The target was a putative 3-methyladenine DNA glycosylase from Bradymonadales.

Target sequence: MRVQDEAVGRAFFAREIHQVARDLLGRELWVGERGARIVEVEVYEGANDTASHARSGVPSVRTWPMFAEPGRIYVYRIYGMHRCVNLRAPSRVGPGAILVRAAEPLSGFEARVWKKRRLSGPALLCKEMGIDERFSGAWVGQGIVVRKGGPVAEAEVGRRERVGLNAARCGDAARWPWRYVIEGSPWLSRP

Starting nanobody, numbered sequentially along the chain: EVQLLESGGGEVQPGGSLRLSCAASGFAISDYFMSWYRQAPGKQREWVSTINPIGNTGYAESVKGRFTISRDNAKNTLYLQMSSLRAEDTAVYYCATAKVLDIDDGDFDNDYWGQGTLVTVKP

Structure prediction before any mutation:
């Protein structure tokens, strides 16, 4: 088995969330035989981050994975039909998760997924990979696997504002550069 | 019709143990996010524990290591084993269920709630 095919374990996620987010770029997300290279992620923290689902500081049936052990999976539904997948890592205030926004398709997809860039958006990615809220609360390695893939040089890592945040509701958090991307990737959900 | 019926509450001394049960009907608990919540007098209802459809569990920090959520899918029953009970655990405990985890509904993620069972830990 090649090193790039090896799964990362929970210890990978037991590091500061921004370090984990940068390190996720170039790692591979696998669900069964469907594999994709992660090219775009966003960081959400806790009470310090008005854009975060963990902003109240109080866990619920939906949000508890953002407060739990590193390596937990958090999936939620939005607008009645879309799912977003997040990976738990600790922030400096404790809570936090990393939203997977976009990936390059590697294996197990129909040609239209490459042709129409069907992994270039968090909801699109979940739809094409078969990720729904039944995975919420599971561990990385239980149905959803992160493989080592190939490293991304620090010079290739870009920082951007998070997508779709309403500044009237989120204030200054809407402008924080907490979206991490592989520079130049044609698979990004947004430039 | 979905129904959730809690039982097993009562009075206990500090350091004691209780096991709560939630008998479910009208749906298969294995398909749902099953949770325990509690509400102490004058306080907001708070999340205690969840077991998801594939069996992963989560706990509020205040109960971690003392409470254990489990289920028996054949009996369609959810359990909460409580040990090392403290006065601050005194509350009405509710069984709750959710099919999906919608952000659109704010903080009310659960579809159905039981009537509750009172746990009193004596001073």
């Amino acid at each position: 088995m090649r090193v790039q095919d090896e799964a990362v374990g929970r210890a990978f996620f037991a590091r500061e969330i921004h370090q984990v987010a940068r390190d996720l770029l170039g790692r591979e997300l696998w669900v069964g035989e469907r594999g994709a290279r992660i090219v775009e992620v966003e960081v959400y923290e806790g009470a310090n981050d008005t854009a975060s689902h963990a902003r109240s500081g109080v866990p619920s049936v939906r949000t508890w994975p953002m407060f739990a052990e590193p390596g937990r999976i958090y999936v939620y539904r939005i607008y009645g039909m879309h799912r977003c997948v997040n990976l738990r890592a600790p922030s400096r205030v404790g809570p936090g998760a990393i939203l997977v926004r976009a990936a390059e398709p590697l294996s197990g997809f129909e040609a239209r997924v490459w042709k129409k860039r069907r992994l270039s958006g968090p909801a699109l990615l979940c739809k094409e990979m078969g990720i729904d809220e039944r995975f919420s609360g599971a561990w990385v390695g239980q149905g959803i696997v992160v493989r080592k893939g190939g490293p991304v040089a620090e010079a290739e890592v870009g920082r951007r504002e998070r997508v779709g945040l309403n500044a009237a509701r989120c204030g200054d958090a809407a402008r924080w550069p907490w979206r991490y991307v592989i520079e130049g990737s044609p698979w990004l959900s947004r430039p | 019709e979905v129904q959730l019926l809690e039982s097993g509450g009562g009075e206990v001394q500090p350091g004691g143990s209780l096991r709560l049960s939630c008998a479910a009907s009208g749906f298969a608990i294995s398909d749902y996010f099953m949770s325990w919540y509690r509400q102490a007098p004058g306080k907001q209802r708070e999340w205690v524990s969840t077991i998801n459809p594939i069996g992963n569990t989560g706990y509020a920090e205040s109960v971690k290591g003392r409470f254990t959520i489990s289920r028996d899918n054949a009996k369609n029953t959810l359990y909460l084993q409580m040990s090392s009970l403290r006065a601050e655990d005194t509350a009405v405990y509710y069984c709750a269920t959710a099919k999906v985890l919608d952000i659109d509904d704010g903080d009310f993620d659960n579809d159905y709630w039981g009537q509750g069972t009172l746990v009193t830990v004596k001073p």

All structures and binding effects described here were computed, and none were measured.

Round 1 made the swaps V100E and D107P in CDR3, and the predicted binding outcome against the starting design was a large loss. Binder Val100 had rested against target Arg77 and Glu133, while Asp107 had only grazed target Arg62. The variant could not be placed reliably, so its contacts offered no explanation. The starting design remained the template, meaning the best design so far, on which each round was built.

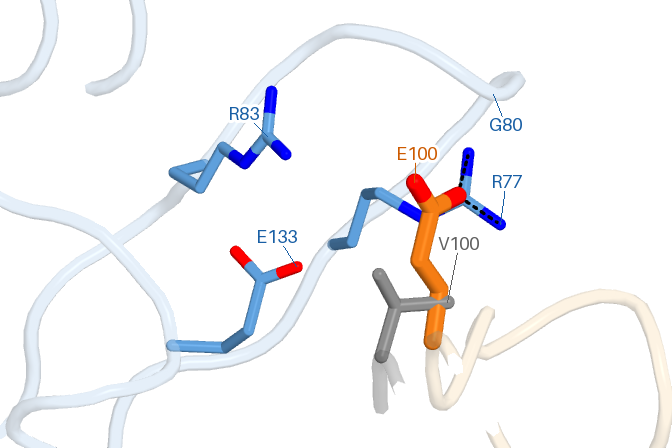
V100E beside target Arg77, Gly80, Arg83 and Glu133, with the old side chain gray, the new one orange and target residues blue. Each close-up shows one of several predicted models, with close polar atoms joined by dashes; the description keeps to bonds found in a majority of the models.

With D102Y and D104I in round 2, the binder was predicted to grip the target far worse. In CDR3, Asp102 had formed a salt bridge with target Arg77, and Asp104 had hydrogen-bonded to the backbone of target Tyr79. Neither replacement carried a charge, and no convincing complex emerged. Losing those polar links was a plausible cause.

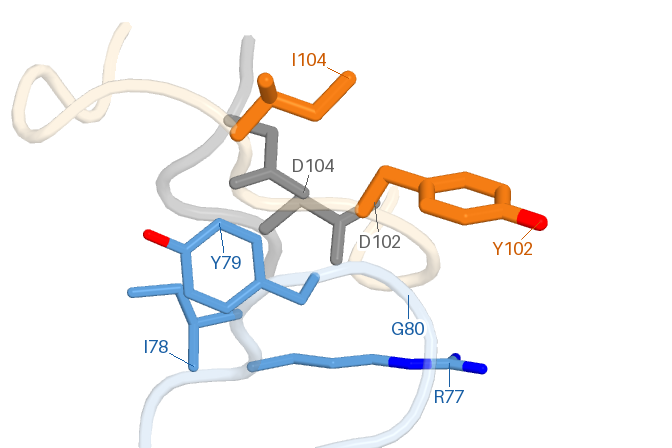
D102Y and D104I along the target stretch from Arg77 to Gly80.

Round 3 combined D104L, D107E and D109Y, and modelled recognition of the target deteriorated sharply. The swaps removed the side chain that bonded to target Tyr79, along with the salt bridge from binder Asp109 to target Arg62. Either might have mattered, but the variant's position was too uncertain to tell.

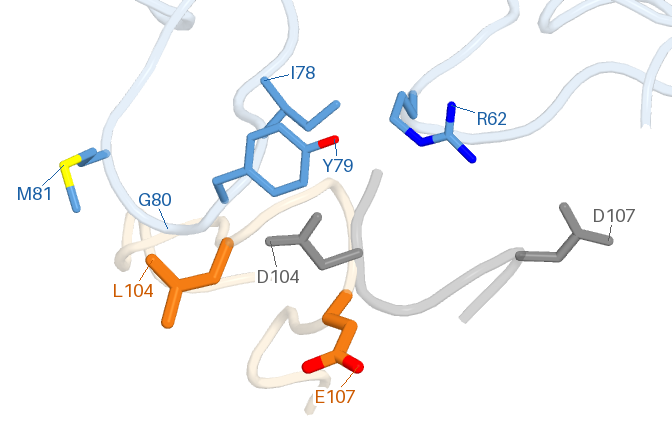
D104L and D107E laid onto the earlier pose, near target Arg62, Ile78 and Tyr79.

For T50N, V100S and L101V in round 4, the prediction was a large loss of affinity. Binder Leu101 had nestled among target Val61, Arg62 and Glu133 while pairing backbones with Arg77, whereas Thr50 in CDR2 had hardly reached the target. No dependable pose resulted. A shorter side chain at 101 and a small polar one at 100 may have left too little packing.

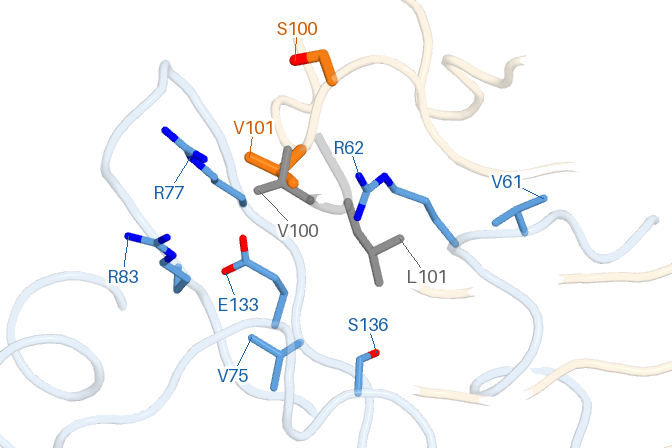
L101V and V100S among target Val61, Arg62, Arg77 and Glu133.

Under V100D and L101F in round 5, the computed interface became weaker. Binder Asp100 gained a salt bridge to target Arg62, but Phe101 merely leaned on target Arg77, without the leucine's backbone bond or its other contacts. The new charge pair apparently did not make up for that rearrangement, and the template stayed unchanged.

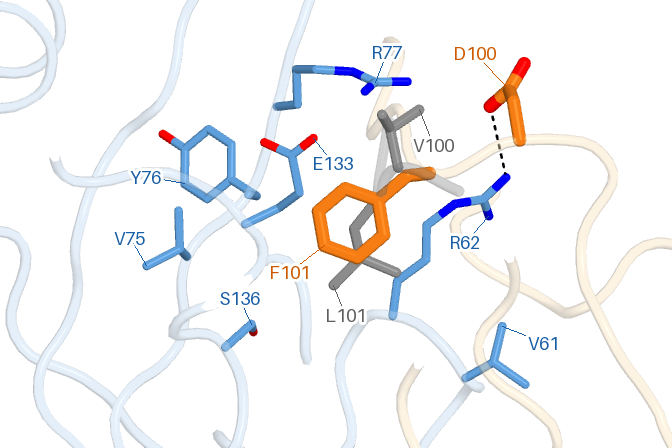
L101F and V100D with target Val61, Arg62, Arg77 and Glu133.

Once F33H, D107P and D109S were in place in round 6, the binder was predicted to bind far more tightly. In CDR1, Phe33 had simply lain against target Glu133. His33, a ring with polar nitrogens, hydrogen-bonded to that residue's backbone and touched target Ser136. Binder Pro107 only brushed target Ser60, though it may have stiffened CDR3, and Ser109 gave up the salt bridge to target Arg62. The new hydrogen bond was an attractive explanation, but no swap was tested alone. All three went into the new template.

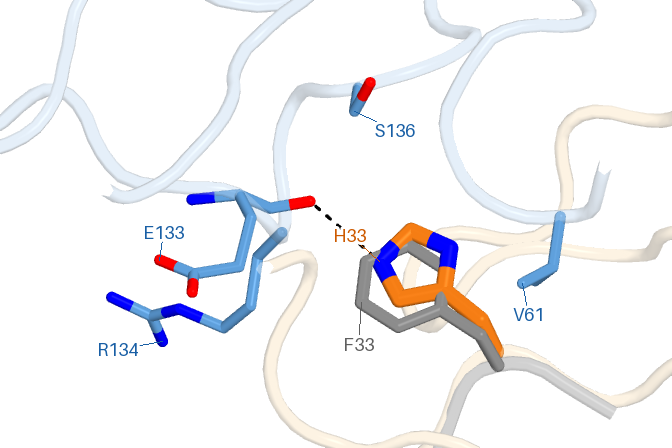
F33H next to target Val61, Glu133, Arg134 and Ser136.

Round 7 tried N52V, V100L and L101R, and the predicted outcome relative to that template was a heavy loss. In CDR2, valine could not keep Asn52's hydrogen bond to the backbone of target Ser136, and it met target Trp64 instead. Binder Arg101 lay against target Arg77 without the backbone pairing, Leu100 scarcely reached that arginine, and Asp102 lost its salt bridge as the pose shifted. Repulsion between the arginines may have contributed.

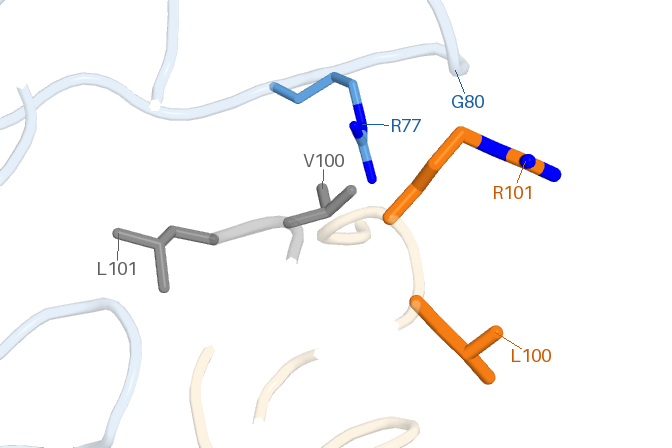
L101R and V100L near target Arg77 and Gly80, with the old binder laid onto the new pose.

With N56D, V100I and L101I in round 8, the expected grip was much worse. In CDR2, Asp56 kept contact with target Ala138 but lost Gly137 and the hydrogen bond to Gln142, perhaps because aspartate lacks the amide's donor group. Binder Ile100 still met target Arg77, and Ile101 kept the backbone pairing but traded target Val61 and Glu133 for Tyr76.

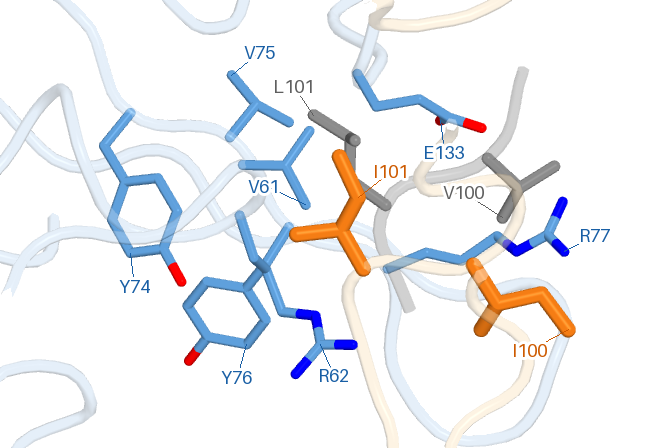
L101I and V100I amid target Val61, Arg62, Tyr76, Arg77 and Glu133.

When round 9 introduced T50I, V100Q and I103L, predicted recognition fell steeply. Binder Ile50 added contact with target Val61, Gln100 hydrogen-bonded to target Arg77, and Leu103 retained the isoleucine's target partners, His53, Tyr76 and Ile78. These contacts did not explain the drop, although framework Tyr37 and CDR3 Leu101 both lost their hold on target Val61.

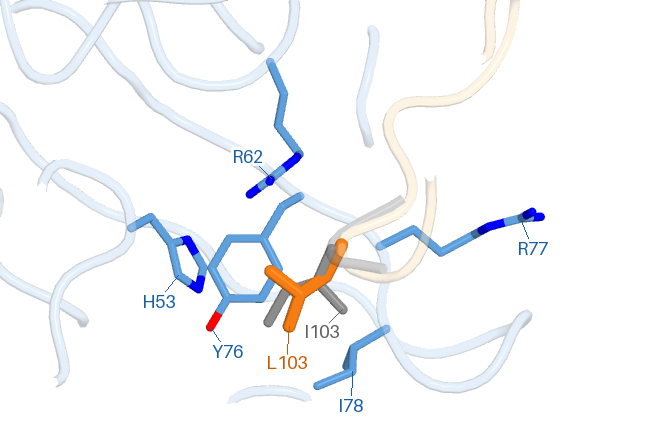
I103L against target His53, Tyr76, Arg77 and Ile78.

Round 10 brought V100H, D105L and G106N, with a large predicted loss of affinity. Binder His100 and Asn106 made backbone hydrogen bonds to target Arg62, while Leu105 found no lasting partner. Packing was lost between binder position 100 and target Arg77, and between binder Leu101 and target Val61, which may have outweighed the new bonds.

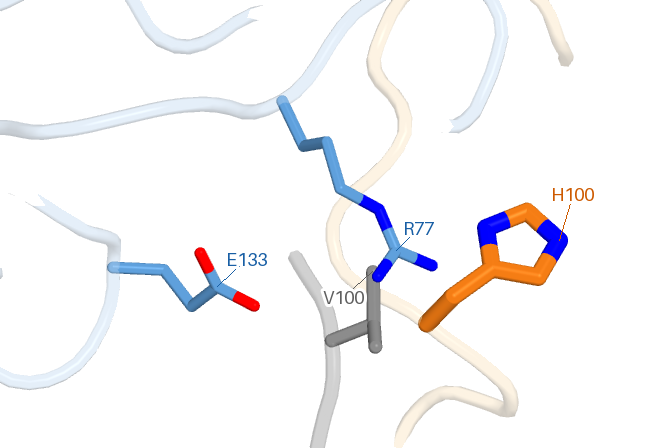
V100H beside target Arg77 and Glu133.

Under V100E and D105K in round 11, the modelled interface became stronger, and this variant became the template. Binder Glu100 rested on target Arg77 as valine had, and Lys105 skimmed target Arg62 as aspartate had. Binder Ser109 gained a backbone hydrogen bond to that same Arg62. An acid near Arg77 made electrostatic sense, though Glu100 formed no salt bridge. Notably, the template now held both swaps from round 1, so their effect apparently depended on the surrounding sequence.

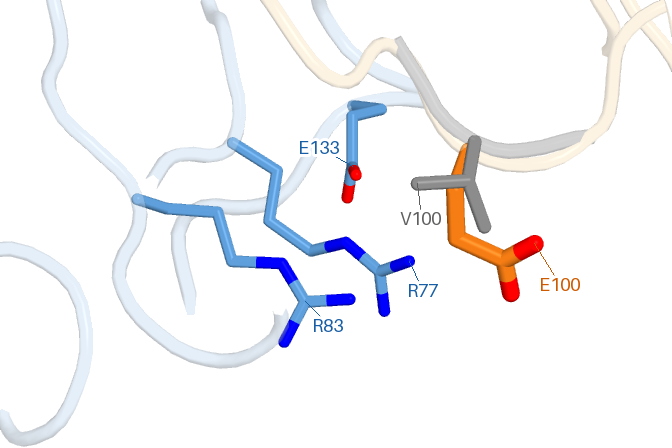
V100E near target Arg77, Arg83 and Glu133.

Once K105A, G106D and S109D were made in round 12, the binder was expected to bind more loosely. Asp106 lost the glycine's backbone hydrogen bond to target Arg62, while binder Ala105 stayed peripheral. Binder Asp109 kept its backbone bond without recovering the original salt bridge. The loop may have benefited from glycine's flexibility.

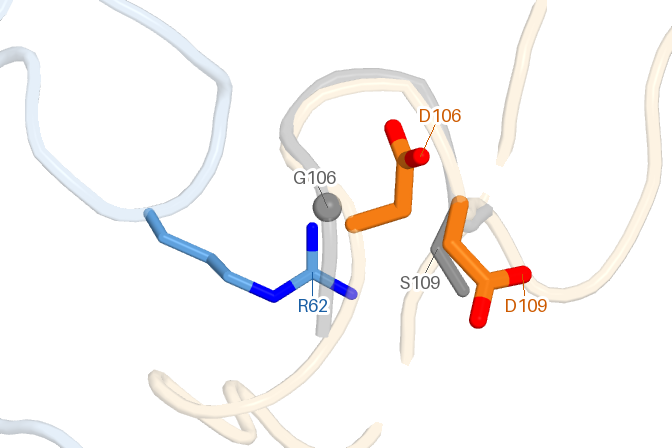
S109D and G106D around target Arg62.

The computed outcome for T50N, P53L and N56D in round 13 was a large loss. Within CDR2, Asn50 still touched target Trp64, and Leu53 still touched target Arg134. Binder Asp56 again lacked the hydrogen bond to target Gln142, making it a suspect, and Leu101 lost its backbone bond to target Glu133. A new salt bridge from binder Glu100 to target Arg77 did not rescue the variant.

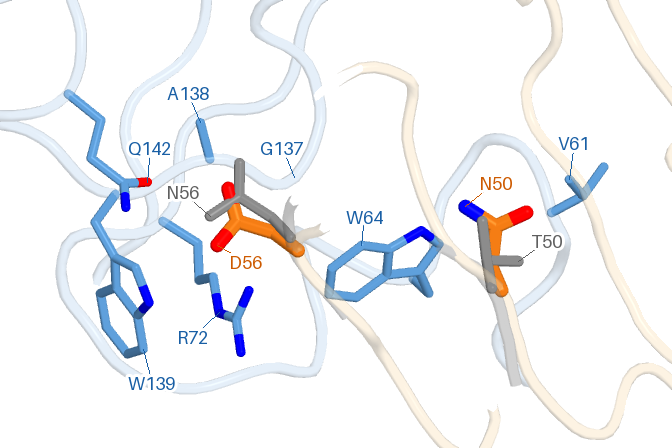
N56D and T50N with target Trp64, Gly137, Ala138 and Gln142.

With T50S, L101F and D102L in round 14, the predicted grip worsened. Binder Ser50 drew back from target Trp64, and Leu102 replaced the salt bridge to target Arg77 with plain packing. Binder Phe101 contacted target Val61, Arg62, Glu133 and Ser136 but, as in round 5, lacked the backbone pairing with Arg77. Extra nonpolar contact seemed a poor substitute for those polar links.

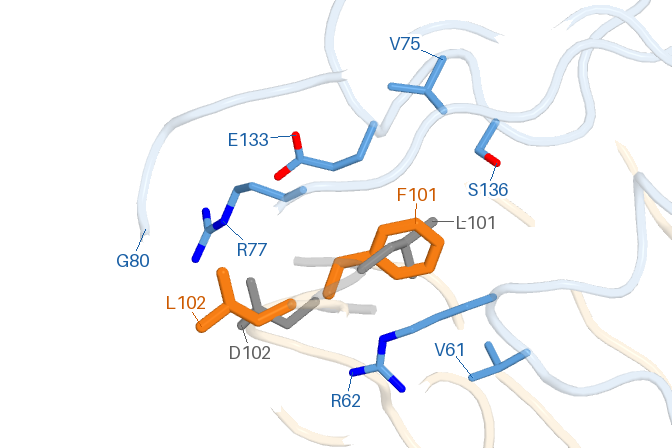
L101F and D102L among target Arg62, Arg77, Gly80 and Glu133.

Round 15 paired T50M with A98F, and computed recognition deteriorated badly. Binder Thr50 had sat against target Trp64, while Ala98 in CDR3 had made no consistent contact. Both replacements were bulkier, so crowding was possible, but there was no trustworthy pose in which to check.

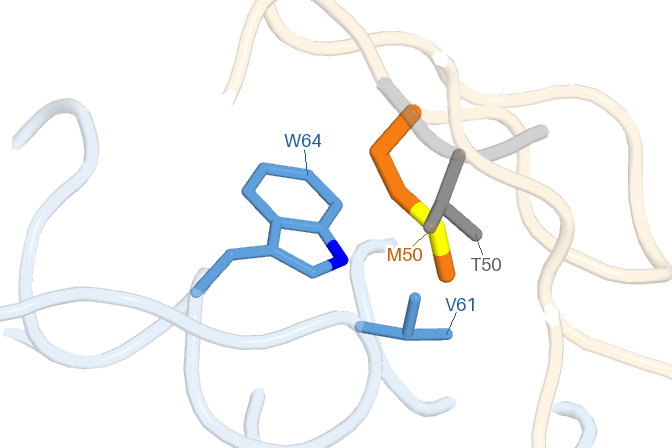
T50M beside target Val61 and Trp64.

For N56R, E100Q and L101H in round 16, the prediction was a steep loss of affinity. The swaps replaced the binder's partner for target Gln142, neutralized an acid beside target Arg77 and put a polar ring in the leucine's place. The complex could not be modelled with confidence, leaving the cause unresolved.

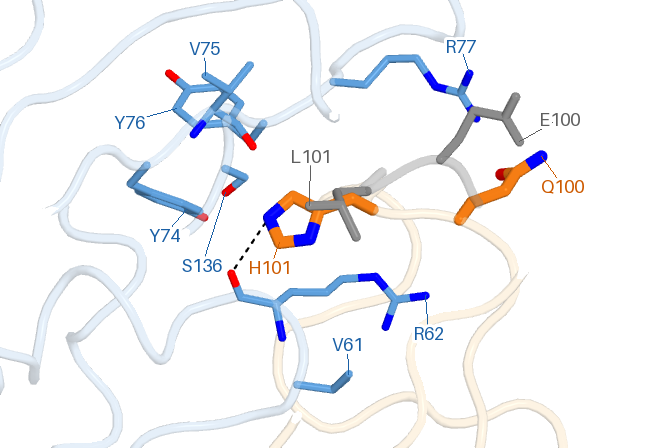
L101H and E100Q near target Val61, Arg62, Tyr76 and Arg77.

Under H33V, N56I and P107A in round 17, the predicted interface became far weaker. Binder Val33 touched target Val61 instead of bonding to Glu133, and Ile56 kept its packing but could not bond to target Gln142. Binder Asn52 also lost its link to target Ser136. Ala107 gained a backbone hydrogen bond to target Ser60, apparently too little to replace that polar network.

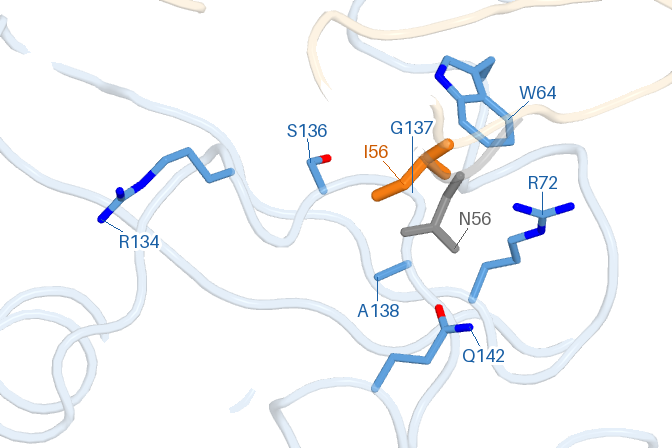
N56I next to target Ser136, Gly137, Ala138 and Gln142.

The best design overall came from round 11. It carried F33H, V100E, D105K, D107P and D109S, had a confidently modelled interface, and was predicted to bind far better than the start.

Final sequence: EVQLLESGGGEVQPGGSLRLSCAASGFAISDYHMSWYRQAPGKQREWVSTINPIGNTGYAESVKGRFTISRDNAKNTLYLQMSSLRAEDTAVYYCATAKELDIDKGPFSNDYWGQGTLVTVKP

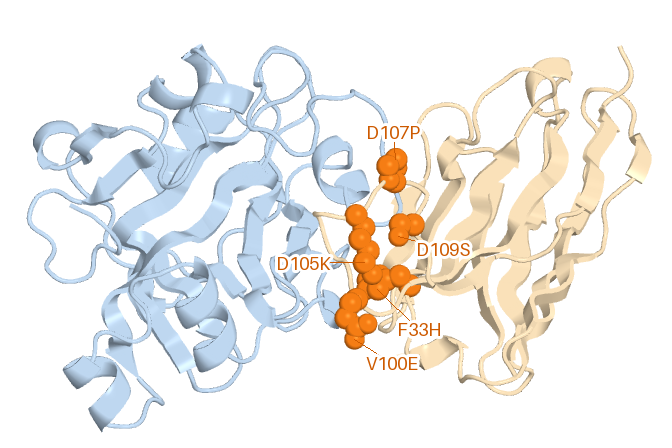
The whole final complex, with the target pale blue, the binder pale orange and side chains that differ from the start as orange spheres.

The predictions favored a CDR3 anchored on target Arg77 and Arg62. On the binder, that meant Leu101 and Ile103 supplying aliphatic packing and backbone pairing, Asp102 supplying a salt bridge, and Gly106 and Ser109 offering backbone hydrogen bonds. Glu100, Lys105, Pro107 and Ser109 were favored only as parts of combinations, as was His33.

Outside CDR3, the predictions favored hydrogen-bonding side chains, with binder His33, Asn52 and Asn56 facing target Glu133, Ser136 and Gln142. Binder Thr50 and framework Trp47 covered target Trp64, while framework Tyr37 and Lys64 held target Val61 and Glu69. The changes to avoid, all judged from combined swaps, were replacing binder Leu101, Asn56 or Thr50, removing the acid at 102, and trading these polar contacts for hydrophobic bulk.